Side-chain variation in a minibinder against a GFA family protein

The site on this GFA family protein poses a problem of mixed chemistry. Its strands and loops place aromatic rings and prolines beside hydroxyls and charges of both signs, so a binder must cover nonpolar surface without stranding polar groups. The binder is a helical protein of 93 residues. All structures and binding effects described here are computed, not measured.

Target sequence: MIKGGCLCGATRYEIGAEPRFTSYCHCEDCRKASGAPVVAWTFFPAGTLRWSHGEPKLLKFAGRERTFCPECGSPLSFFDPSFPSEYEVTTCSLDDPGLMPPHDHTWVEDRLSWFEVADTLPRHARYTG

Starting binder sequence: GLGELMKEVAALEEENKDYQATDLKLGAEMSKIQAAVLANGTEANLQAEADQAAIMGAHRKEHMRLREVLEKKQANPAYAKKKKELEAEEANQ

Folding the sequences together gives this model.
């Protein structure tokens, strides 16, 4: 059972599956939703997350769903109905964020010019492929 | 006009449903493969996972090209206004 939650402890989750992969996303939406120059997301099979403590706030925006802690604001999960087999959690909301290190970078065309991650992982202009 | 745009978006939305159905099938196959890797991390099982990831990546790339076209058409102001009106009507039911 993989576990995670927000900064303040008011919203927590448990995941009953192994992760598929982890990816950095540089897109503008992720940057604005988090306040960070990049967000690491860990992907899991759909239907395997339960909220074990508290209830997240749900934002439906641009046809996608984002959750965050209503008390502290920590961004927690993301679901795109176009990819119904999966959902994502913010890697850094996992209790063990080292569980699966990032495999690649996505949306590097949106990358801030003053921000670079020093690694040799594949870079995709938009989506993994 | 708006009528043609609505028809074009509806056709792309239907095509998008086919990509979603395929995404579900590929994801279910990956879940089976990952269960096998967890049970026994043989070279064969790890290779099957890598092969399935490549299939899913290729499918995702094609799916995303469709979505870019769809989202650009949906961003048309007349379309966006009509869509908002329809969603408001549905929420009031």
């Amino acid at each position: 059972m993989i576990k995670g939650g927000c900064l303040c402890g008011a919203t927590r989750y448990e995941i009953g599956a192994e992760p598929r992969f982890t990816s950095y996303c540089h897109c503008e939406d992720c940057r604005k939703a988090s306040g960070a120059p990049v967000v690491a997301w860990t992907f899991f099979p759909a239907g395997t997350l339960r909220w074990s403590h508290g209830e997240p706030k749900l934002l439906k925006f641009a046809g996608r769903e984002r959750t965050f802690c209503p008390e502290c604001g920590s961004p927690l999960s993301f679901f795109d109905p176009s990819f119904p087999s999966e959902y994502e959690v913010t890697t850094c909301s996992l209790d063990d964020p080292g569980l699966m290190p990032p495999h690649d970078h996505t949306w590097v065309e949106d990358r801030l010019s003053w921000f670079e991650v020093a690694d040799t992982l594949p870079r995709h202009a938009r989506y993994t492929g | 006009g708006l009528g043609e745009l609505m028809k074009e978006v509806a056709a792309l939305e239907e095509e998008n449903k086919d990509y979603q159905a395929t995404d579900l099938k590929l994801g279910a196959e990956m879940s089976k493969i990952q269960a096998a890797v967890l049970a026994n991390g043989t070279e064969a099982n790890l290779q099957a996972e890598a092969d399935q990831a490549a299939i899913m990546g290729a499918h995702r790339k094609e799916h995303m090209r469709l979505r870019e076209v769809l989202e650009k058409k949906q961003a048309n102001p007349a379309y966006a206004k009509k869509k908002k009106e329809l969603e408001a009507e549905e929420a009031n039911q």

Each round mutates the parent, meaning the best binder so far, which is replaced only when a variant outranks it.

Round 1. Q20F+M64I alters binder Q20 in helix 1, which rests against target S82 and P84, and binder M64 in helix 2, which contacts target F83 and Y127. The variant is predicted to lose affinity. No reliable complex emerges, and the cost cannot be divided between the mutations.

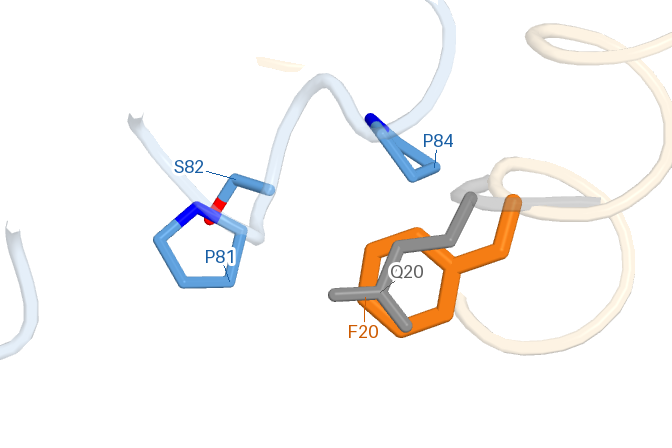
Q20F near target P81, S82 and P84, with the old side chain gray, the new one orange and target residues blue. Dashes in these pictures mark polar contacts in a single prediction; some don't hold up in repeat predictions, and the text doesn't count them.

Round 2. Q20F alone replaces the glutamine lying against target S82 and P84. When it enters the parent, predicted binding declines. The pose is again uncertain, but a rigid ring without hydrogen-bonding groups may fit this partly polar loop poorly.

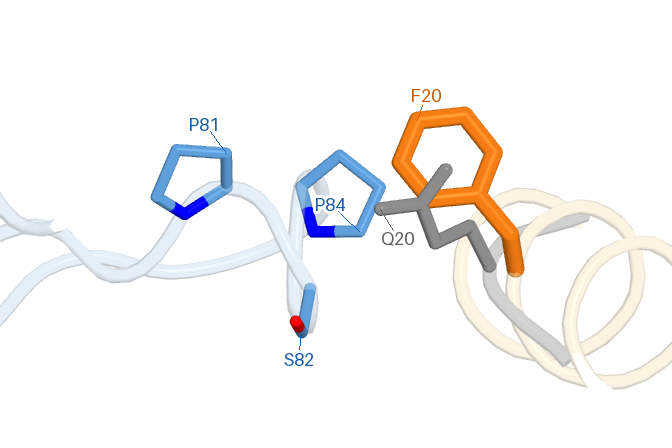
Q20F near target P81, S82 and P84.

Round 3. N16R lengthens a helix 1 residue that has no stable target contact. Relative to the parent, it strengthens the modelled association and is carried forward. The arginine hydrogen-bonds to target S82, suggesting that its reach is useful.

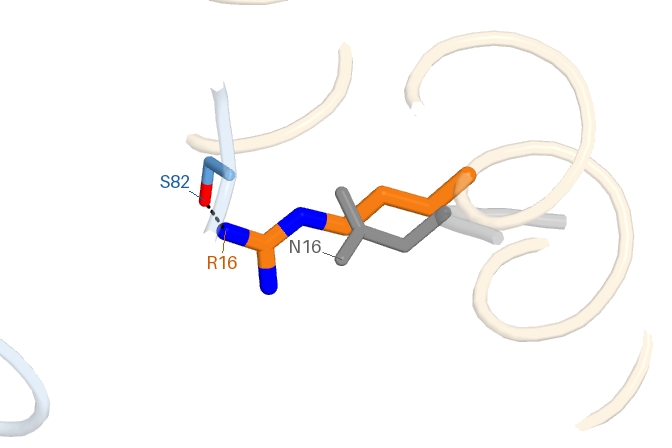
N16R beside target S82.

Round 4. L24I+E68P changes a helix 1 leucine touching target P84 and S85, and a helix 2 glutamate that pairs with target R126 and hydrogen-bonds to target T128. Variant and parent are predicted to bind about equally. Isoleucine retains only target P84 and proline makes no lasting contact, so the lost interactions appear dispensable.

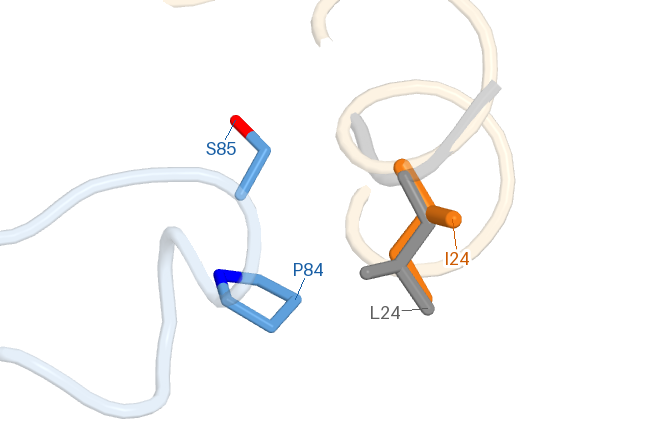
L24I beside target P84 and S85.

Round 5. A80R adds charge in helix 3, where the alanine has no regular target partner. The variant is expected to keep its affinity. The arginine finds no partner either, which probably explains the indifference.

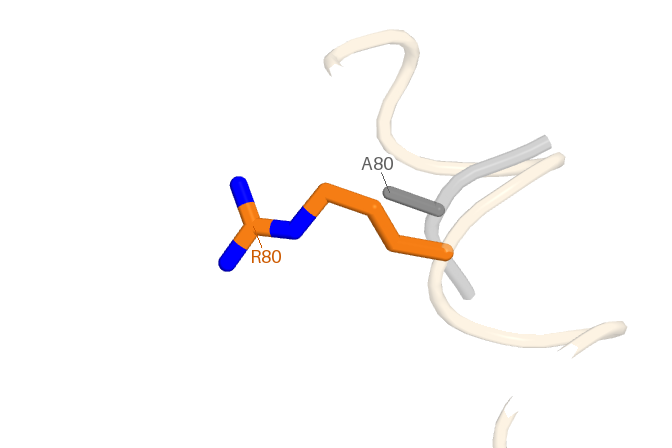
A80R, with no target residue close enough to draw.

Round 6. R60L replaces a helix 2 arginine that lies against target F83 and Y127 and forms a salt bridge with target E86. With this mutation, computed binding declines sharply. The variant cannot be placed reliably. Leucine offers nonpolar surface but cannot pair with a carboxylate, a plausible source of the loss.

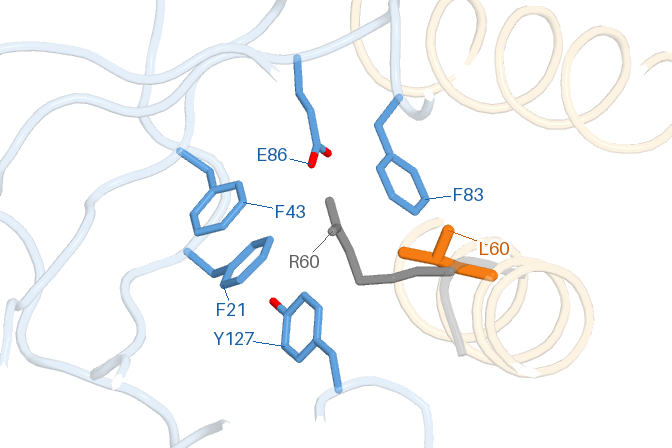
R60L laid onto the parent's pose, with target F21, F43, F83, E86 and Y127.

Round 7. K61R+H63V changes two helix 2 residues, a lysine grazing target Y127 and T128 and a histidine against target S82 and F83. The pair greatly strengthens the predicted association, and both are carried forward. Binder R61 settles on target Y127, binder V63 contacts target F83, and binder Q20 gains a hydrogen bond to the target P81 backbone. Compact, nonpolar valine may suit the phenyl ring better than histidine, although this round does not isolate it.

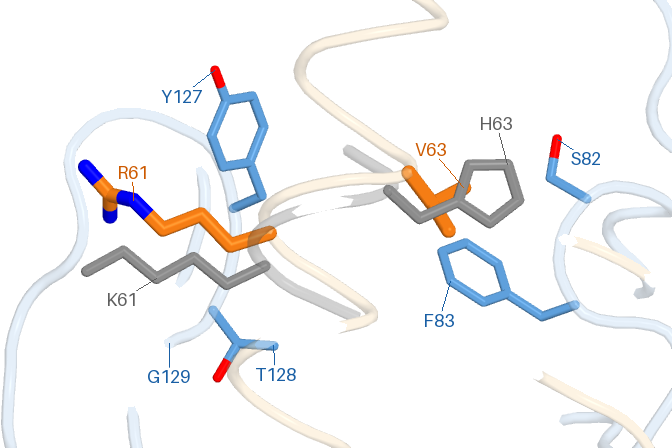
K61R+H63V with target S82, F83, Y127, T128 and G129.

Round 8. R61K+E71S alters the arginine on target Y127 and a helix 2 glutamate that brushes target R64. Variant and parent are modelled to bind alike. Lysine only skims target T128 and serine has no stable contact, which points to H63V as the likelier source of the preceding gain.

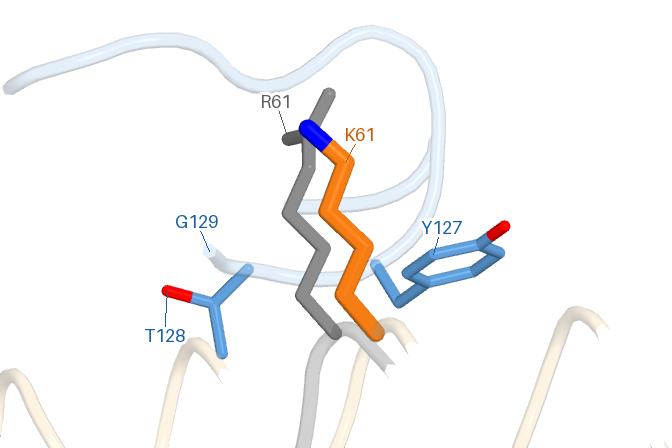
R61K near target Y127, T128 and G129.

Round 9. V63M+R67Y replaces the valine on target F83 and a helix 2 arginine that pairs with target D80 and hydrogen-bonds to target S82, close to the like charge of target R64. The variant loses much of its predicted affinity. Methionine still meets target F83, but tyrosine scarcely reaches target R64 and S82. The missing salt bridge, crowding at binder position 63, or both could be responsible.

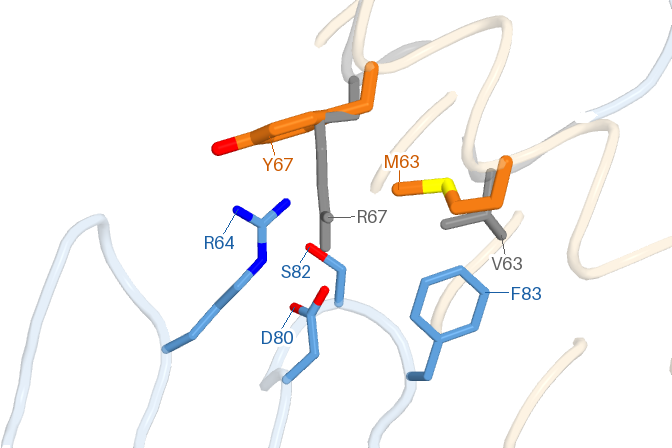
V63M+R67Y with target R64, D80, S82 and F83.

Round 10. R61K+E71S+A80R changes the arginine on target Y127, the glutamate grazing target R64 and the unengaged helix 3 alanine. When these enter the parent, computed binding holds steady. Lysine here preserves the contact with target Y127 and the other two make no lasting contact, consistent with a largely unchanged interface.

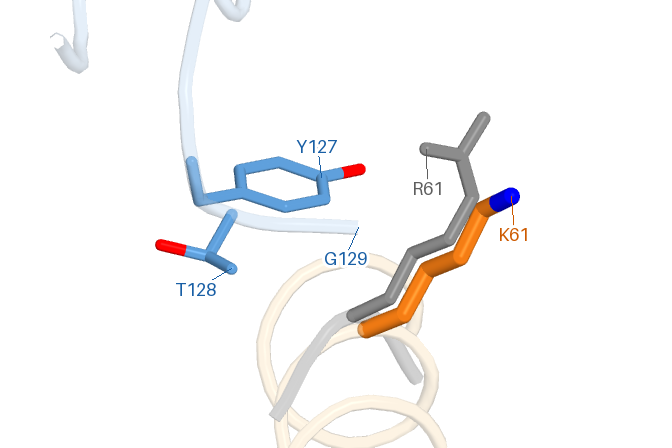
R61K with target Y127, T128 and G129.

Round 11. R65P+E71S+A80R combines the same mutations at binder positions 71 and 80 with replacement of a helix 2 arginine that skims target Y127. Together they strengthen the predicted association, and all three pass into the parent. Binder R80 now lies against target F61, while proline and serine touch the target only lightly. Proline might adjust the helix and so bring helix 3 closer, but the comparison with round 10 is imperfect because binder position 61 also differs.

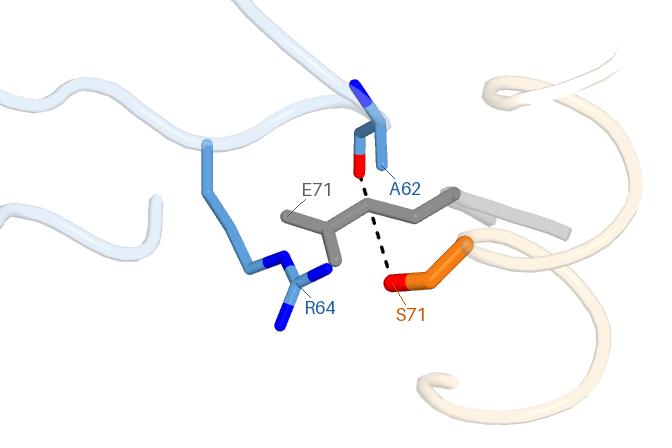
E71S near target A62 and R64, with the old binder laid onto the new pose.

Round 12. R80W replaces the helix 3 arginine resting on target F61. Variant and parent are expected to bind about the same. Tryptophan spreads across target L59, K60 and F61, but binder R61 leaves target Y127, so gain and loss may cancel.

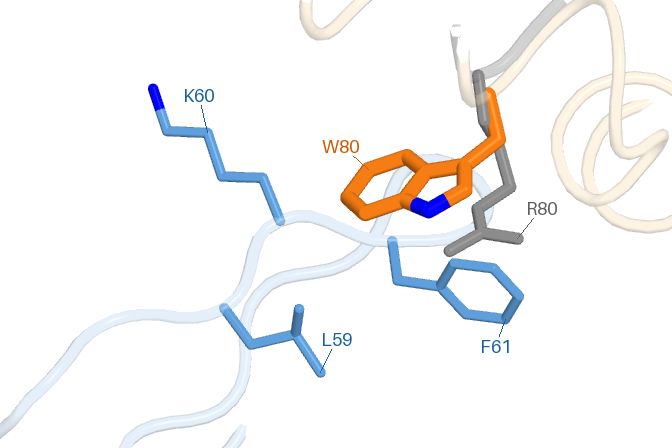
R80W with target L59, K60 and F61.

Round 13. R16S+S71D alters the arginine bonded to target S82 and the serine brushing target A62 and R64. The variant suffers a large predicted loss of affinity. Aspartate forms a salt bridge with target R64, but binder S16 has no stable contact and binder Q20 loses its bond to the target P81 backbone. The new ion pair apparently cannot offset a looser hold on this loop.

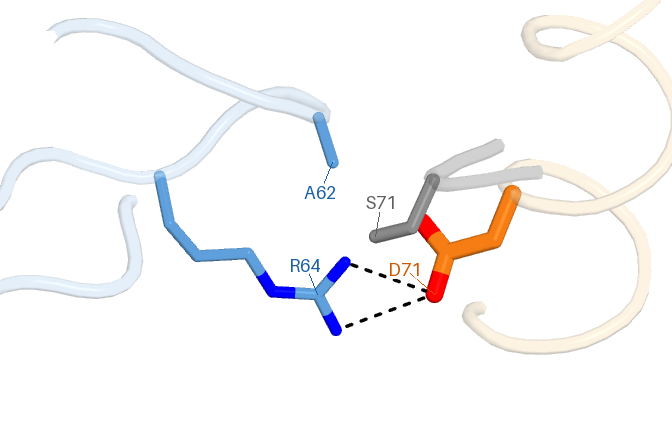
S71D near target A62 and R64.

Round 14. R16Q+S31D changes the arginine on target S82 and a helix 1 serine lightly touching target R20 and P45. With both in the parent, modelled binding declines. Glutamine retains the contacts with target S82 and aspartate pairs with target R20, so these contacts do not explain the result. Lost positive charge or the cost of desolvating aspartate may contribute.

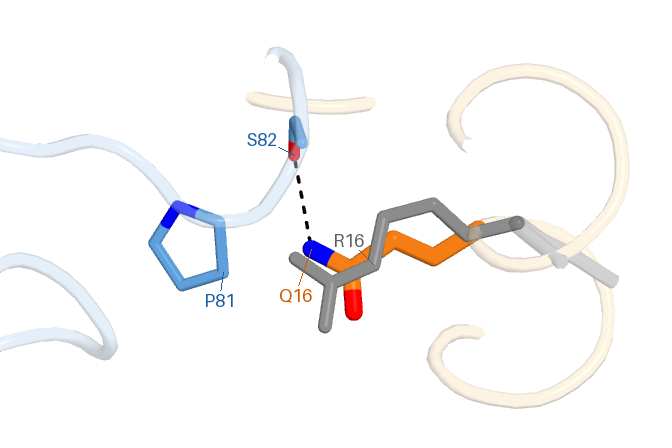
R16Q beside target P81 and S82.

Round 15. Q34E+R61K replaces a helix 1 glutamine bonded to the target P19 backbone, and the arginine that contacts target Y127 and bonds to the target G129 backbone. The pair leaves the predicted association essentially unaltered. Glutamate forms a salt bridge with target R20 and lysine still touches target G129, perhaps an even exchange of interactions.

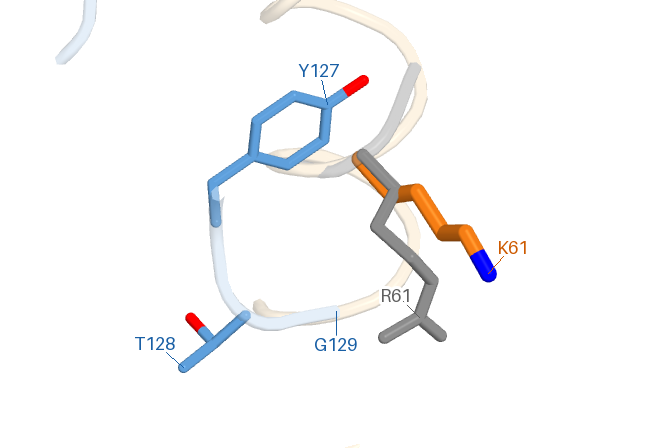
R61K beside target Y127, T128 and G129.

Round 16. R61K+N92K changes the same arginine on target Y127 and G129, plus a helix 3 asparagine with no regular partner. Variant and parent bind similarly in the prediction. Binder K61 only grazes target Y127 and T128, and binder K92 stays unengaged, again suggesting that the arginine's contacts add little.

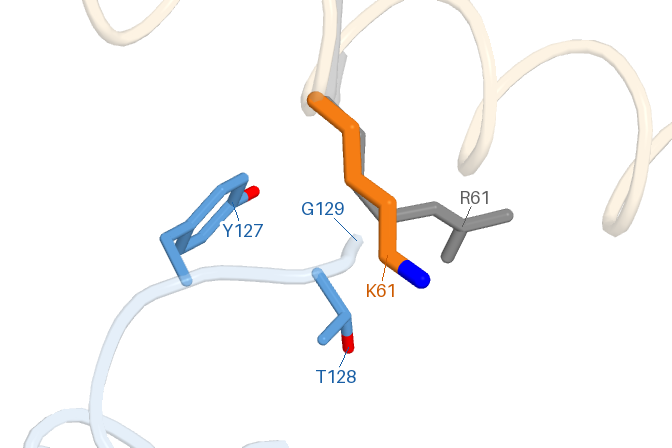
R61K alongside target Y127, T128 and G129.

Round 17. R16S alone shortens the residue that rests on and hydrogen-bonds to target S82. The variant is predicted to lose affinity. Serine appears too short to reach the loop, and binder Q20 and Q34 lose their bonds to the target backbone. The loss is milder than in round 13, implying that S71D added a cost despite its salt bridge.

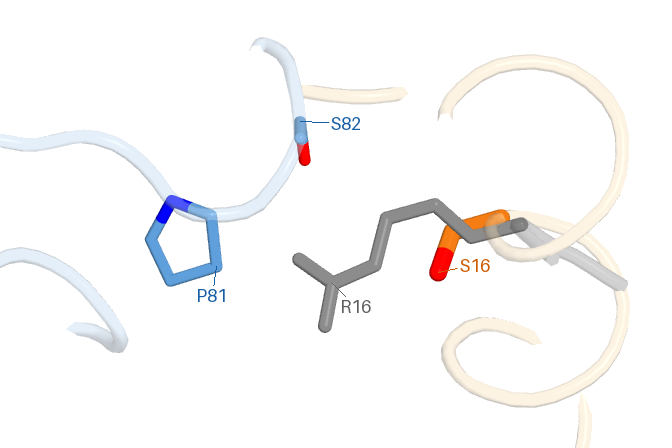
R16S near target P81 and S82.

Round 18. R16Y+Q34R+V63A replaces the binder's partners for target S82, the P19 backbone and F83, respectively. When all three enter the parent, computed binding falls steeply. Tyrosine touches target S82 without a hydrogen bond, arginine merely skims target E18 and P19, and alanine still meets target F83. Lost hydrogen bonds and thinner cover of the ring are plausible but inseparable causes.

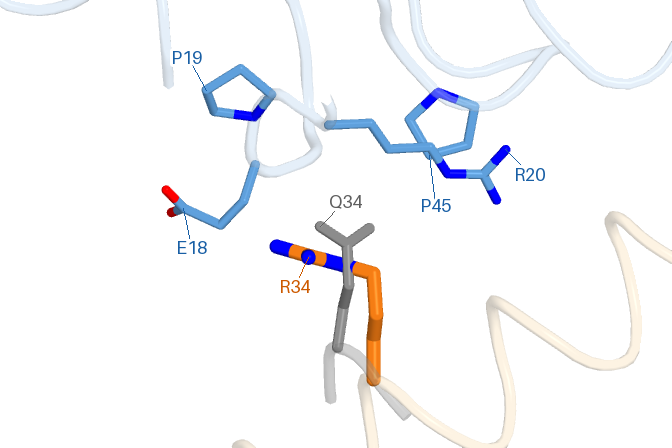
Q34R with target E18, P19, R20 and P45.

The best design overall comes from round 11. It carries N16R+K61R+H63V+R65P+E71S+A80R, has a confidently modelled interface, and is predicted to bind far better than the start.

Final binder sequence: GLGELMKEVAALEEERKDYQATDLKLGAEMSKIQAAVLANGTEANLQAEADQAAIMGAHRREVMPLREVLSKKQANPAYRKKKKELEAEEANQ

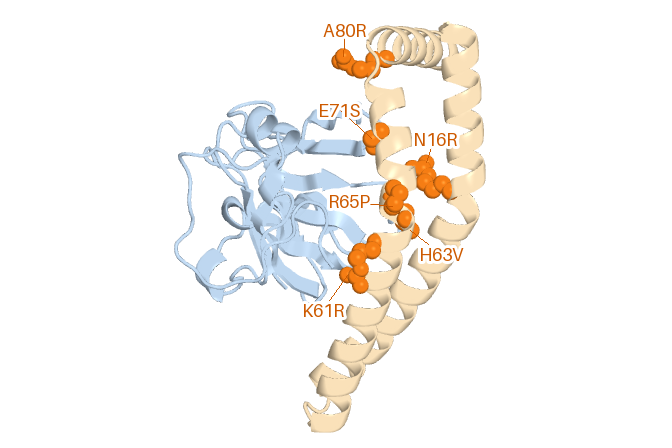
The final complex, with the target pale blue, the binder pale orange and side chains that differ from the start as orange spheres.

The predictions favor a binder that holds the target segment from D80 to E86 with two helices. On binder helix 1, they prefer arginine at 16 and glutamine at 20 against target P81 and S82, while binder D23 and L24 meet target P84 and S85. On helix 2, binder R60, V63 and M64 surround target F83, with a compact nonpolar residue apparently preferred at 63. Binder R60 and R67 supply positive charge for target E86 and D80.

The periphery appears more permissive, accepting lysine or arginine at binder position 61 and arginine or tryptophan at 80. Binder P65 is supported only in combination with S71 and R80. The predictions argue against phenylalanine at binder position 20, leucine at 60 and serine at 16, and against V63M+R67Y as a pair. They also give no reason to add acidic partners for target R20 or R64, since no variant carrying one improves on its parent.